The target is a trafficking protein particle complex subunit from a flowering plant (Magnoliopsida): MIVCIAVVGHQNNPLYLQSFTEADDALKLHHIVHCSLDVIDERVNNPKKTGSTLNETYLGLLYPTENYKVYGYLTNTKVKFILVTTHLDVRDADVRNFFRRFHSAYVDAVSNPFHVPGKKITSQTFAERVSTIVKSFGLSSAV

The starting design is a 65-residue minibinder: GLERKIEKLRRFLGERADRIVEYFRREARKYGIDLEREFDEILWFYFMPNGEPEIAEEAERVLAQ

Here is the predicted structure of the unmutated complex.
């Protein structure tokens, strides 16, 4: 089950955030996002230490928590996608597929001529596509 | 400072601002968050997931003034 999805710009500025749980905890989400940015920065700057390959778009599991798993994706423009899931029945292949579909939706949203580069994403079409992508992931992952 | 931002938020949201700030102060201790430094971003994290993106954007604009 997906808890939330965040888009963070190359200057580590939040561009988008959507939550898909009844849990409403702004400071927890803020903490998770900032921890994730630190992990992403370490993997990008120190690939030999982590065993990661350079310039990978799918970063995989950034870290687990007691209740959640946190996954990362880095675009060629250094925009970060941070996906937070419950730790139940989440497969790497499903997360890869989520990021592929999400990245496609993101590209469409920022390619709109009325979108201002580097600004928050406010497109309703994007939000609806994200909800659809999340809904199919949650359905394909057992409760 | 933070008190000035809280005053701006109160003019925008009324009594809701005071309830939100009280919640933030309590929760910031849990996560070791410096509320004075992080206030603007935490407000955005509060309103966006609660389905109030228009309020999040307006709050950001108000606090930047």
């Amino acid at each position: 089950m997906i808890v939330c999805i965040a888009v963070v710009g190359h200057q580590n500025n939040p561009l988008y955030l959507q939550s898909f749980t009844e849990a409403d905890d702004a400071l927890k989400l803020h903490h998770i996002v900032h921890c994730s940015l630190d992990v992403i920065d370490e993997r990008v700057n120190n690939p030999k230490k982590t065993g990661s390959t350079l310039n990978e778009t799918y970063l995989g599991l950034l870290y687990p928590t007691e209740n959640y798993k946190v996954y990362g994706y880095l675009t060629n423009t250094k925009v970060k996608f941070i996906l937070v899931t419950t730790h139940l029945d989440v497969r790497d292949a499903d997360v890869r597929n989520f990021f592929r579909r999400f990245h496609s939706a993101y590209v469409d949203a920022v390619s709109n001529p009325f979108h201002v580069p580097g600004k928050k994403i406010t497109s309703q079409t994007f939000a609806e596509r994200v909800s659809t992508i999340v809904k199919s992931f949650g359905l394909s992952s057992a409760v | 400072g933070l008190e000035r931002k809280i005053e701006k938020l109160r003019r925008f949201l009324g009594e809701r601002a005071d309830r939100i700030v009280e919640y933030f102060r309590r929760e910031a201790r849990k996560y070791g968050i410096d509320l004075e430094r992080e206030f603007d971003e935490i407000l955005w994290f509060y309103f966006m997931p609660n389905g109030e993106p228009e309020i999040a954007e307006e709050a950001e604009r108000v606090l930047a003034q």

The site on the target combines a strand (Leu15, Tyr16, Leu17, Ser19), a helical stretch from Ala26 to His34, and loop residues including Pro14, Asp24 and Lys120. The binder's helix 3 lays Trp44 along the strand, sets Phe45 between strand and helix, and points Glu41 at two histidines. Its helix 2 and the following loop gather around target Leu27, while Glu60 in helix 4 forms a salt bridge with target Lys120. All structures and changes in binding described here are computed, and none is measured experimentally.

## Mutant 1: Tyr46Phe

Tyr46Phe, in helix 3, is predicted to be neutral. Either ring rests against target Ala26, which suggests that the hydroxyl adds little to this small nonpolar contact. The starting design remains the running best.

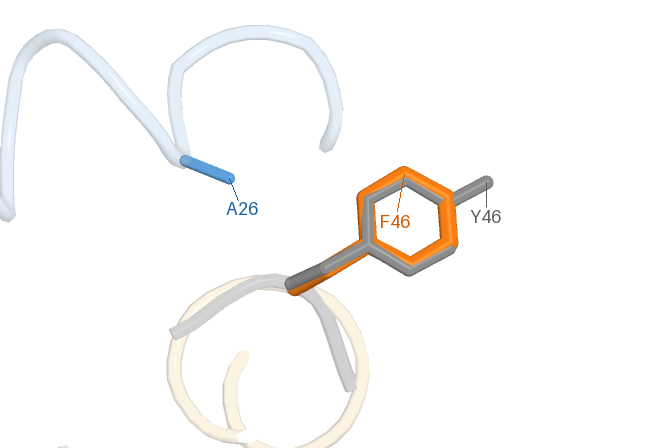
Tyr46Phe beside target Ala26, with the old side chain in gray, the new one in orange and the target in blue. Only one of the repeated predictions is pictured each time, with dashes for its possible hydrogen bonds; the discussion ignores those that don't recur across predictions.

## Mutant 2: Glu41Thr

With Glu41Thr in helix 3, predicted affinity falls. The glutamate lies against target Pro14 and His30 and hydrogen-bonds to both His30 and His34. The mutant cannot be placed reliably on the target, but threonine is probably too short to span the two histidines. Glu41 stays.

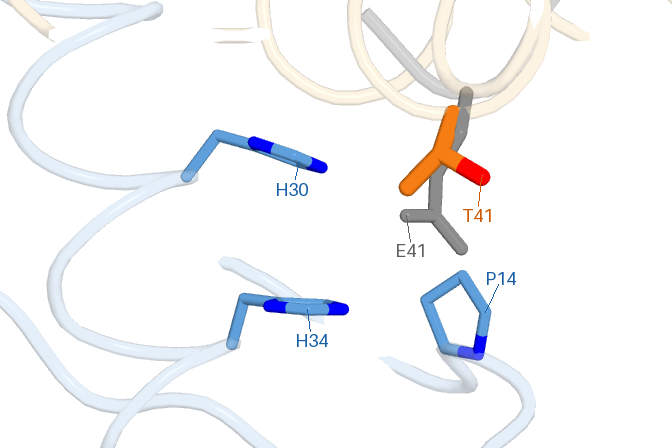
Glu41Thr with target Pro14, His30 and His34.

## Mutant 3: Tyr23Met

Tyr23Met, in helix 2, ranks about level with the running best. Tyrosine donates a hydrogen bond to the backbone of target Asp24, whereas methionine only grazes target Leu27. That bond appears dispensable in this design, but the replacement brings no gain and is not kept.

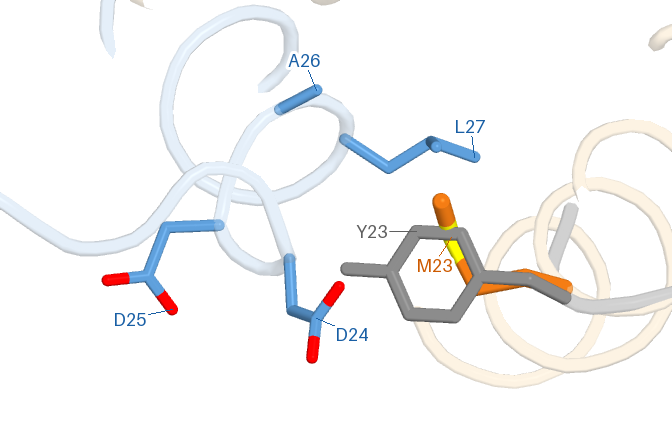
Tyr23Met with target Asp24, Asp25, Ala26 and Leu27.

## Mutant 4: Glu27Gln

The helix 2 replacement Glu27Gln is expected to reduce affinity. Binder Glu27 leans on target Leu27, and the mutant's binding geometry is uncertain. Glutamine has nearly the same shape without the charge, so the charge may matter, although a contact with leucine does not explain why. The replacement is dropped.

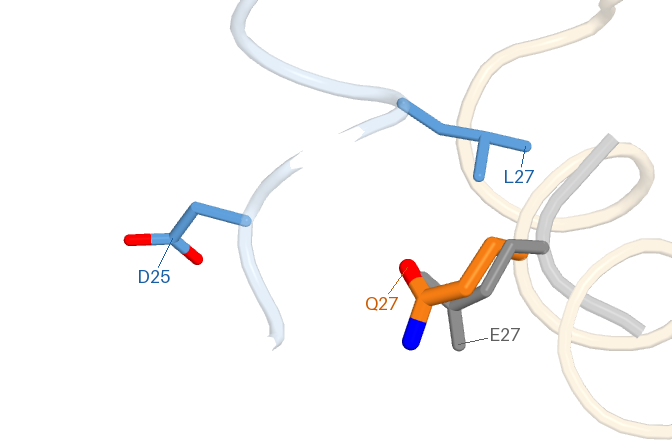
Glu27Gln near target Asp25 and Leu27.

## Mutant 5: Phe45Leu

Phe45Leu, in helix 3, ranks lower than the running best. The phenyl ring sits in a largely hydrophobic pocket formed by target Pro14, Leu17, Leu29, His30 and Val33. No dependable arrangement emerges with leucine, which is smaller, is not flat, and probably cannot reach all of those walls. Phe45 is retained.

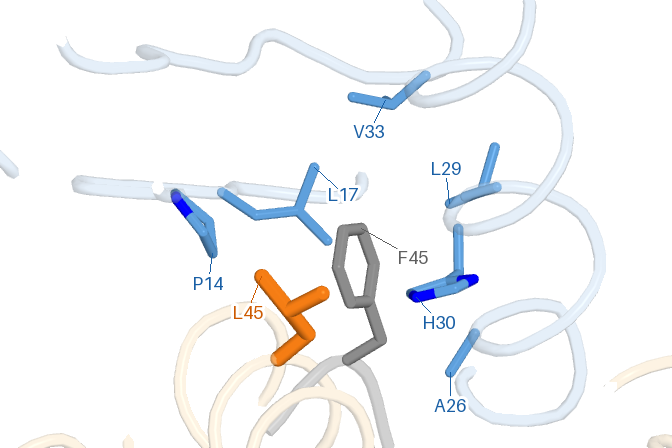
Phe45Leu among target Pro14, Leu17, Ala26, Leu29, His30 and Val33.

## Mutant 6: Tyr23Phe

Tyr23Phe leaves predicted affinity essentially unchanged. Without its hydroxyl, the ring rests against target Asp24 instead of hydrogen-bonding to its backbone. Together with the methionine result, this suggests that a bulky nonpolar side chain serves about as well here. The running best keeps tyrosine.

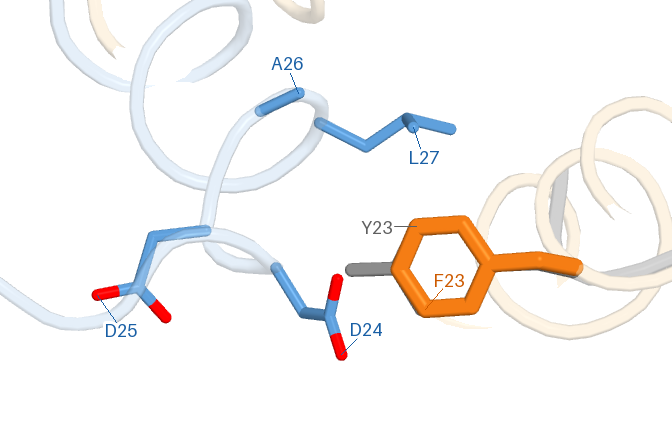
Tyr23Phe alongside target Asp24, Asp25, Ala26 and Leu27.

## Mutant 7: Glu27Lys

Glu27Lys is predicted to be deleterious. A longer, positive side chain takes the place of the glutamate beside target Leu27, and the modelled complex is too uncertain to show new contacts. Removing and reversing the charge both cost predicted affinity, which points to a preference for an acid. Lysine is set aside.

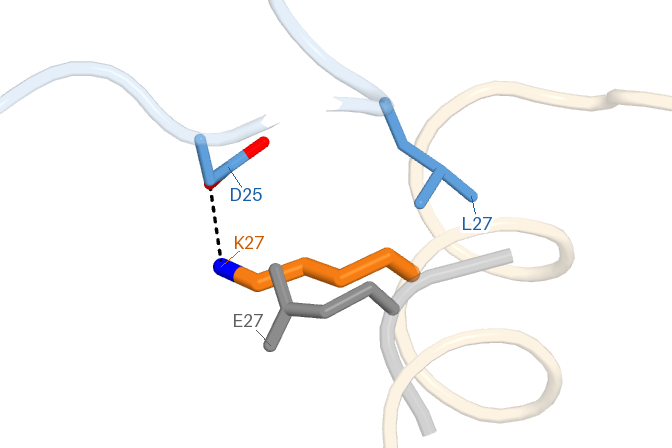
Glu27Lys near target Asp25 and Leu27.

## Mutant 8: Ile42Val

With Ile42Val in helix 3, predicted affinity rises. Valine touches the same target residues as isoleucine, Leu27 and His30, so the contacts alone do not explain the gain. It keeps the branched, nonpolar shape with one carbon fewer, which may let the helix settle more comfortably. This mutant becomes the running best.

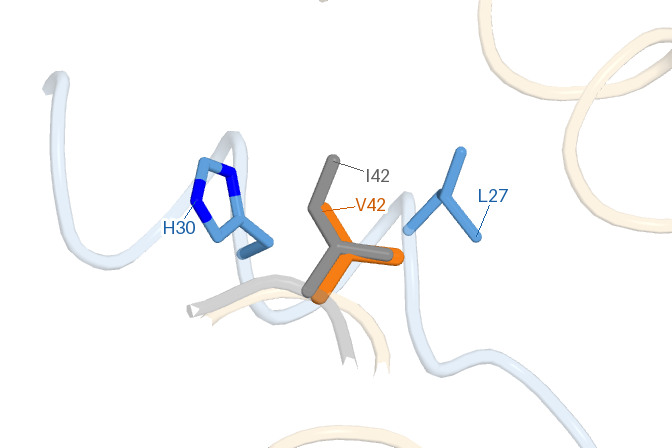
Ile42Val against target Leu27 and His30.

## Mutant 9: Val42Met

Val42Met ranks far lower than the new running best. Valine fits against target Leu27 and His30, while the methionine mutant has no reliable placement. Valine ahead of isoleucine, with methionine well behind, is consistent with a tight space that penalizes a longer side chain. Val42 stays.

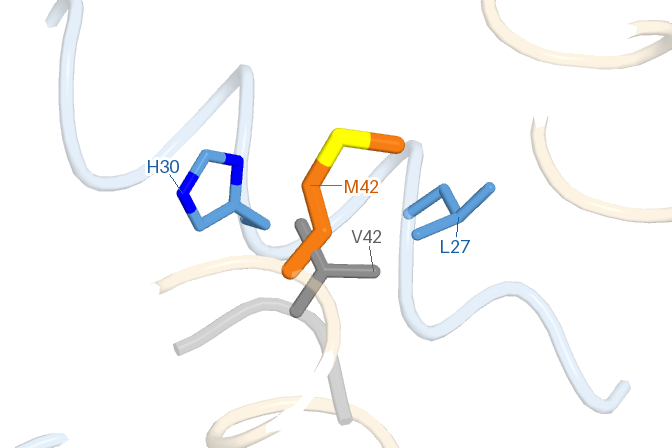
Val42Met with target Leu27 and His30.

## Mutant 10: Glu41Thr with Val42

Glu41Thr, now made in the Val42 design, is expected to reduce affinity sharply. It again removes the carboxylate that bonds to target His30 and His34, and again the complex is poorly defined. The change next door does not seem to relieve the need for those bonds, and Glu41 is retained.

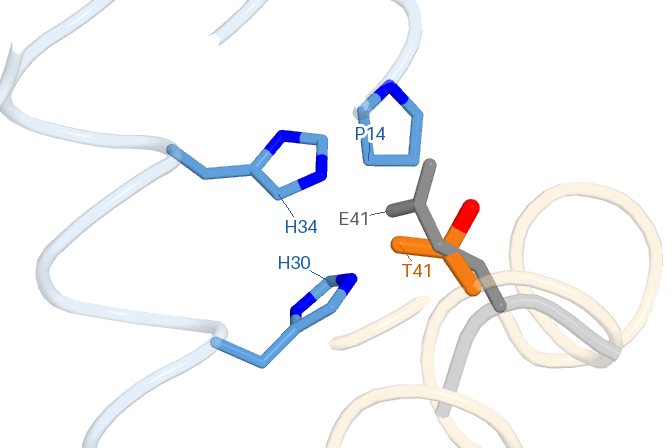
Glu41Thr in the Val42 design, with target Pro14, His30 and His34.

## Mutant 11: Glu27Asp

Glu27Asp is predicted to be beneficial. The shorter side chain only brushes target Leu27, and binder Glu38 loses its contact with target His30, so the contacts offer no clear reason for the gain. Across glutamate, glutamine, lysine and aspartate, negative charge seems to count for more here than packing does. Asp27 joins Val42 in the running best.

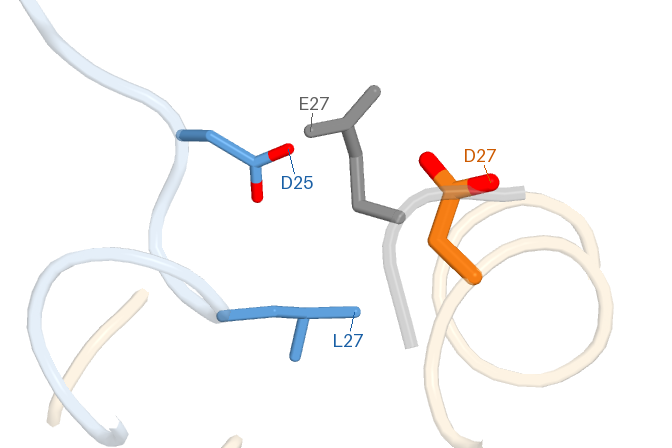
Glu27Asp near target Asp25 and Leu27.

## Mutant 12: Ala28Ser

Ala28Ser, in helix 2, makes no clear difference to predicted affinity. Both small side chains lie at the fringe of target Leu27, and the added hydroxyl finds no partner on the target. Alanine is kept.

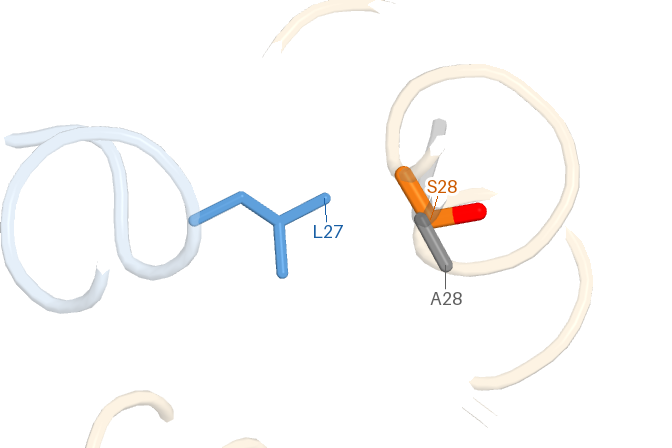
Ala28Ser beside target Leu27.

## Mutant 13: Pro49Ala

Predicted affinity rises sharply with Pro49Ala, in helix 3. Proline lies against Leu17 and Ser19 on the target strand, whereas alanine meets Ala26 on the target helix. Elsewhere, binder Met48 gains a contact with target Tyr16, and binder Val42 loses its contact with target Leu27.

Proline lacks the amide hydrogen that a regular helix uses, and its ring constrains the backbone. Alanine may therefore let this part of helix 3 relax and bring Met48 closer to the strand. The replacement is carried forward with Asp27 and Val42.

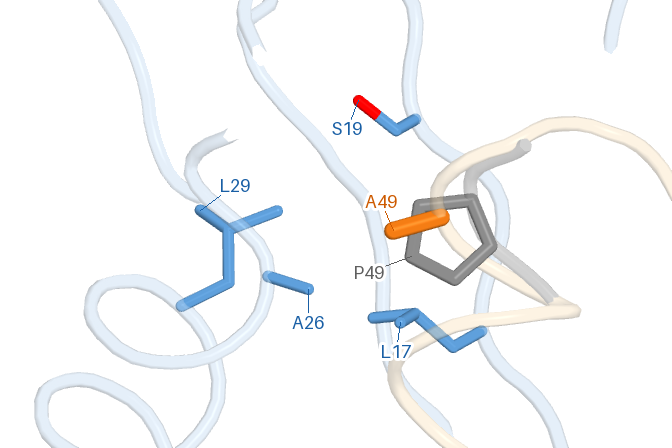
Pro49Ala with target Leu17, Ser19, Ala26 and Leu29.

## Mutant 14: Glu41Met

Glu41Met is predicted to be strongly deleterious. Methionine still touches target Pro14, but it loses the packing against His30 and the hydrogen bonds to His30 and His34. Its reach is similar to glutamate's, so length alone appears insufficient: the histidines probably need a polar partner at the tip. Glu41 stays.

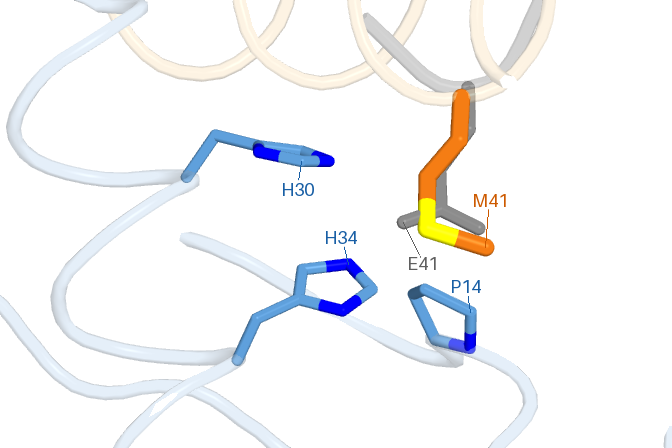
Glu41Met with target Pro14, His30 and His34.

## Mutant 15: Ala49Phe

Ala49Phe ranks lower than the running best. The ring keeps the contact with target Ala26 and adds Ser19 and Leu29, but other contacts shift. Binder Phe45 loses target Leu29, and binder Glu41 no longer packs against target His30. Binder Tyr23 trades its bond to the target Asp24 backbone for one to Asp25, and binder Asp27 comes close to the like charge of that same Asp25.

The bulky ring seems to win its own contacts at the expense of the central ones. Ala49 is retained.

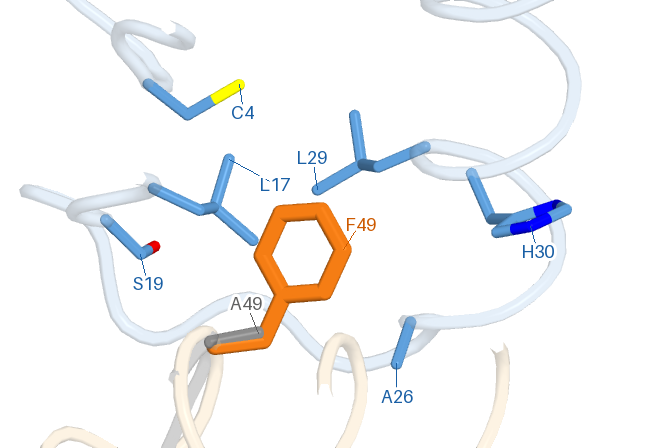
Ala49Phe among target Cys4, Leu17, Ser19, Ala26, Leu29 and His30.

## Mutant 16: Ile33Tyr

With Ile33Tyr, in the loop after helix 2, predicted affinity falls steeply. Isoleucine touches target Leu27 and His30 in the running best, while tyrosine keeps only Leu27. Binder Tyr23 loses its hydrogen bonds to the backbone of target Ala26 and Leu27, and the backbone of binder Tyr31 loses its bond to target His31. New packing of binder Glu60 against target Lys120 does not make up for this.

The large ring plausibly pushes the loop and helix 2 out of position. Ile33 stays.

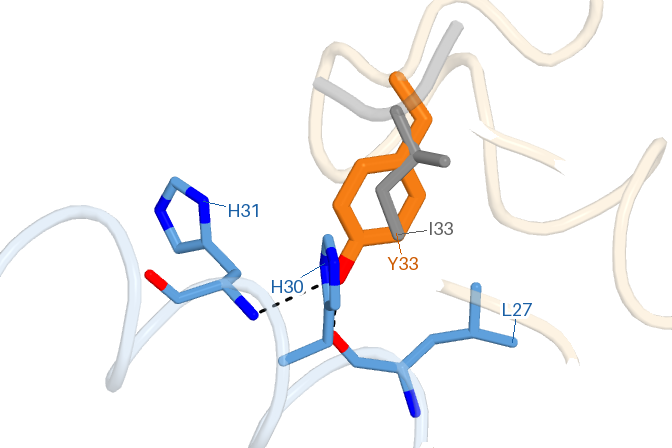
Ile33Tyr with target Leu27, His30 and His31.

## The final design

The best design overall carries Glu27Asp, Ile42Val and Pro49Ala: GLERKIEKLRRFLGERADRIVEYFRRDARKYGIDLEREFDEVLWFYFMANGEPEIAEEAERVLAQ

It ranks far higher than the starting design, and its interface is predicted with confidence.

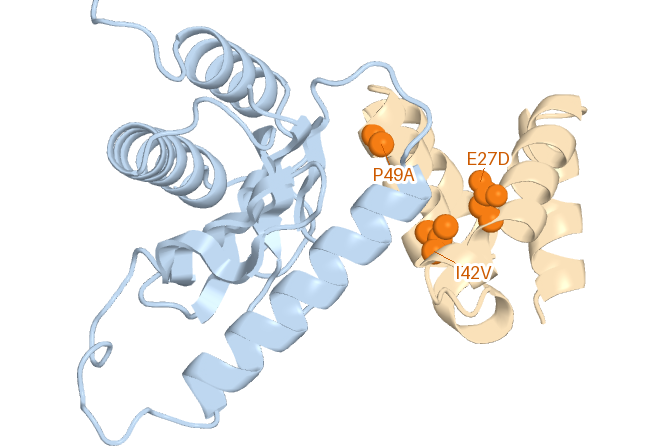
The whole final complex, with the target in pale blue, the binder in pale orange, and the side chains of binder Asp27, Val42 and Ala49 as orange spheres.

## What this target wants

The predictions favor an interface built on helix 3, with glutamate at position 41 to bond to target His30 and His34, and phenylalanine at 45 to fill the pocket between strand and helix. Binder Trp44 and Met48 cover the target strand, binder Phe24 and Tyr31 flank target Leu27, and binder Glu60 pairs with target Lys120, although no mutant tests these five.

Around that core, compact side chains are favored: valine at 42, alanine at 49, isoleucine over tyrosine at 33, and a short acid, aspartate, at 27. Positions 23, 28 and 46 tolerate the replacements tried, though Tyr23 makes more hydrogen bonds in the final design than in the one where it is tested.

The predictions argue against threonine or methionine at 41, leucine at 45, and a neutral or positive side chain in place of the acid at 27. They also disfavor added bulk at 33, 42 and 49, even where the larger residue touches more of the target.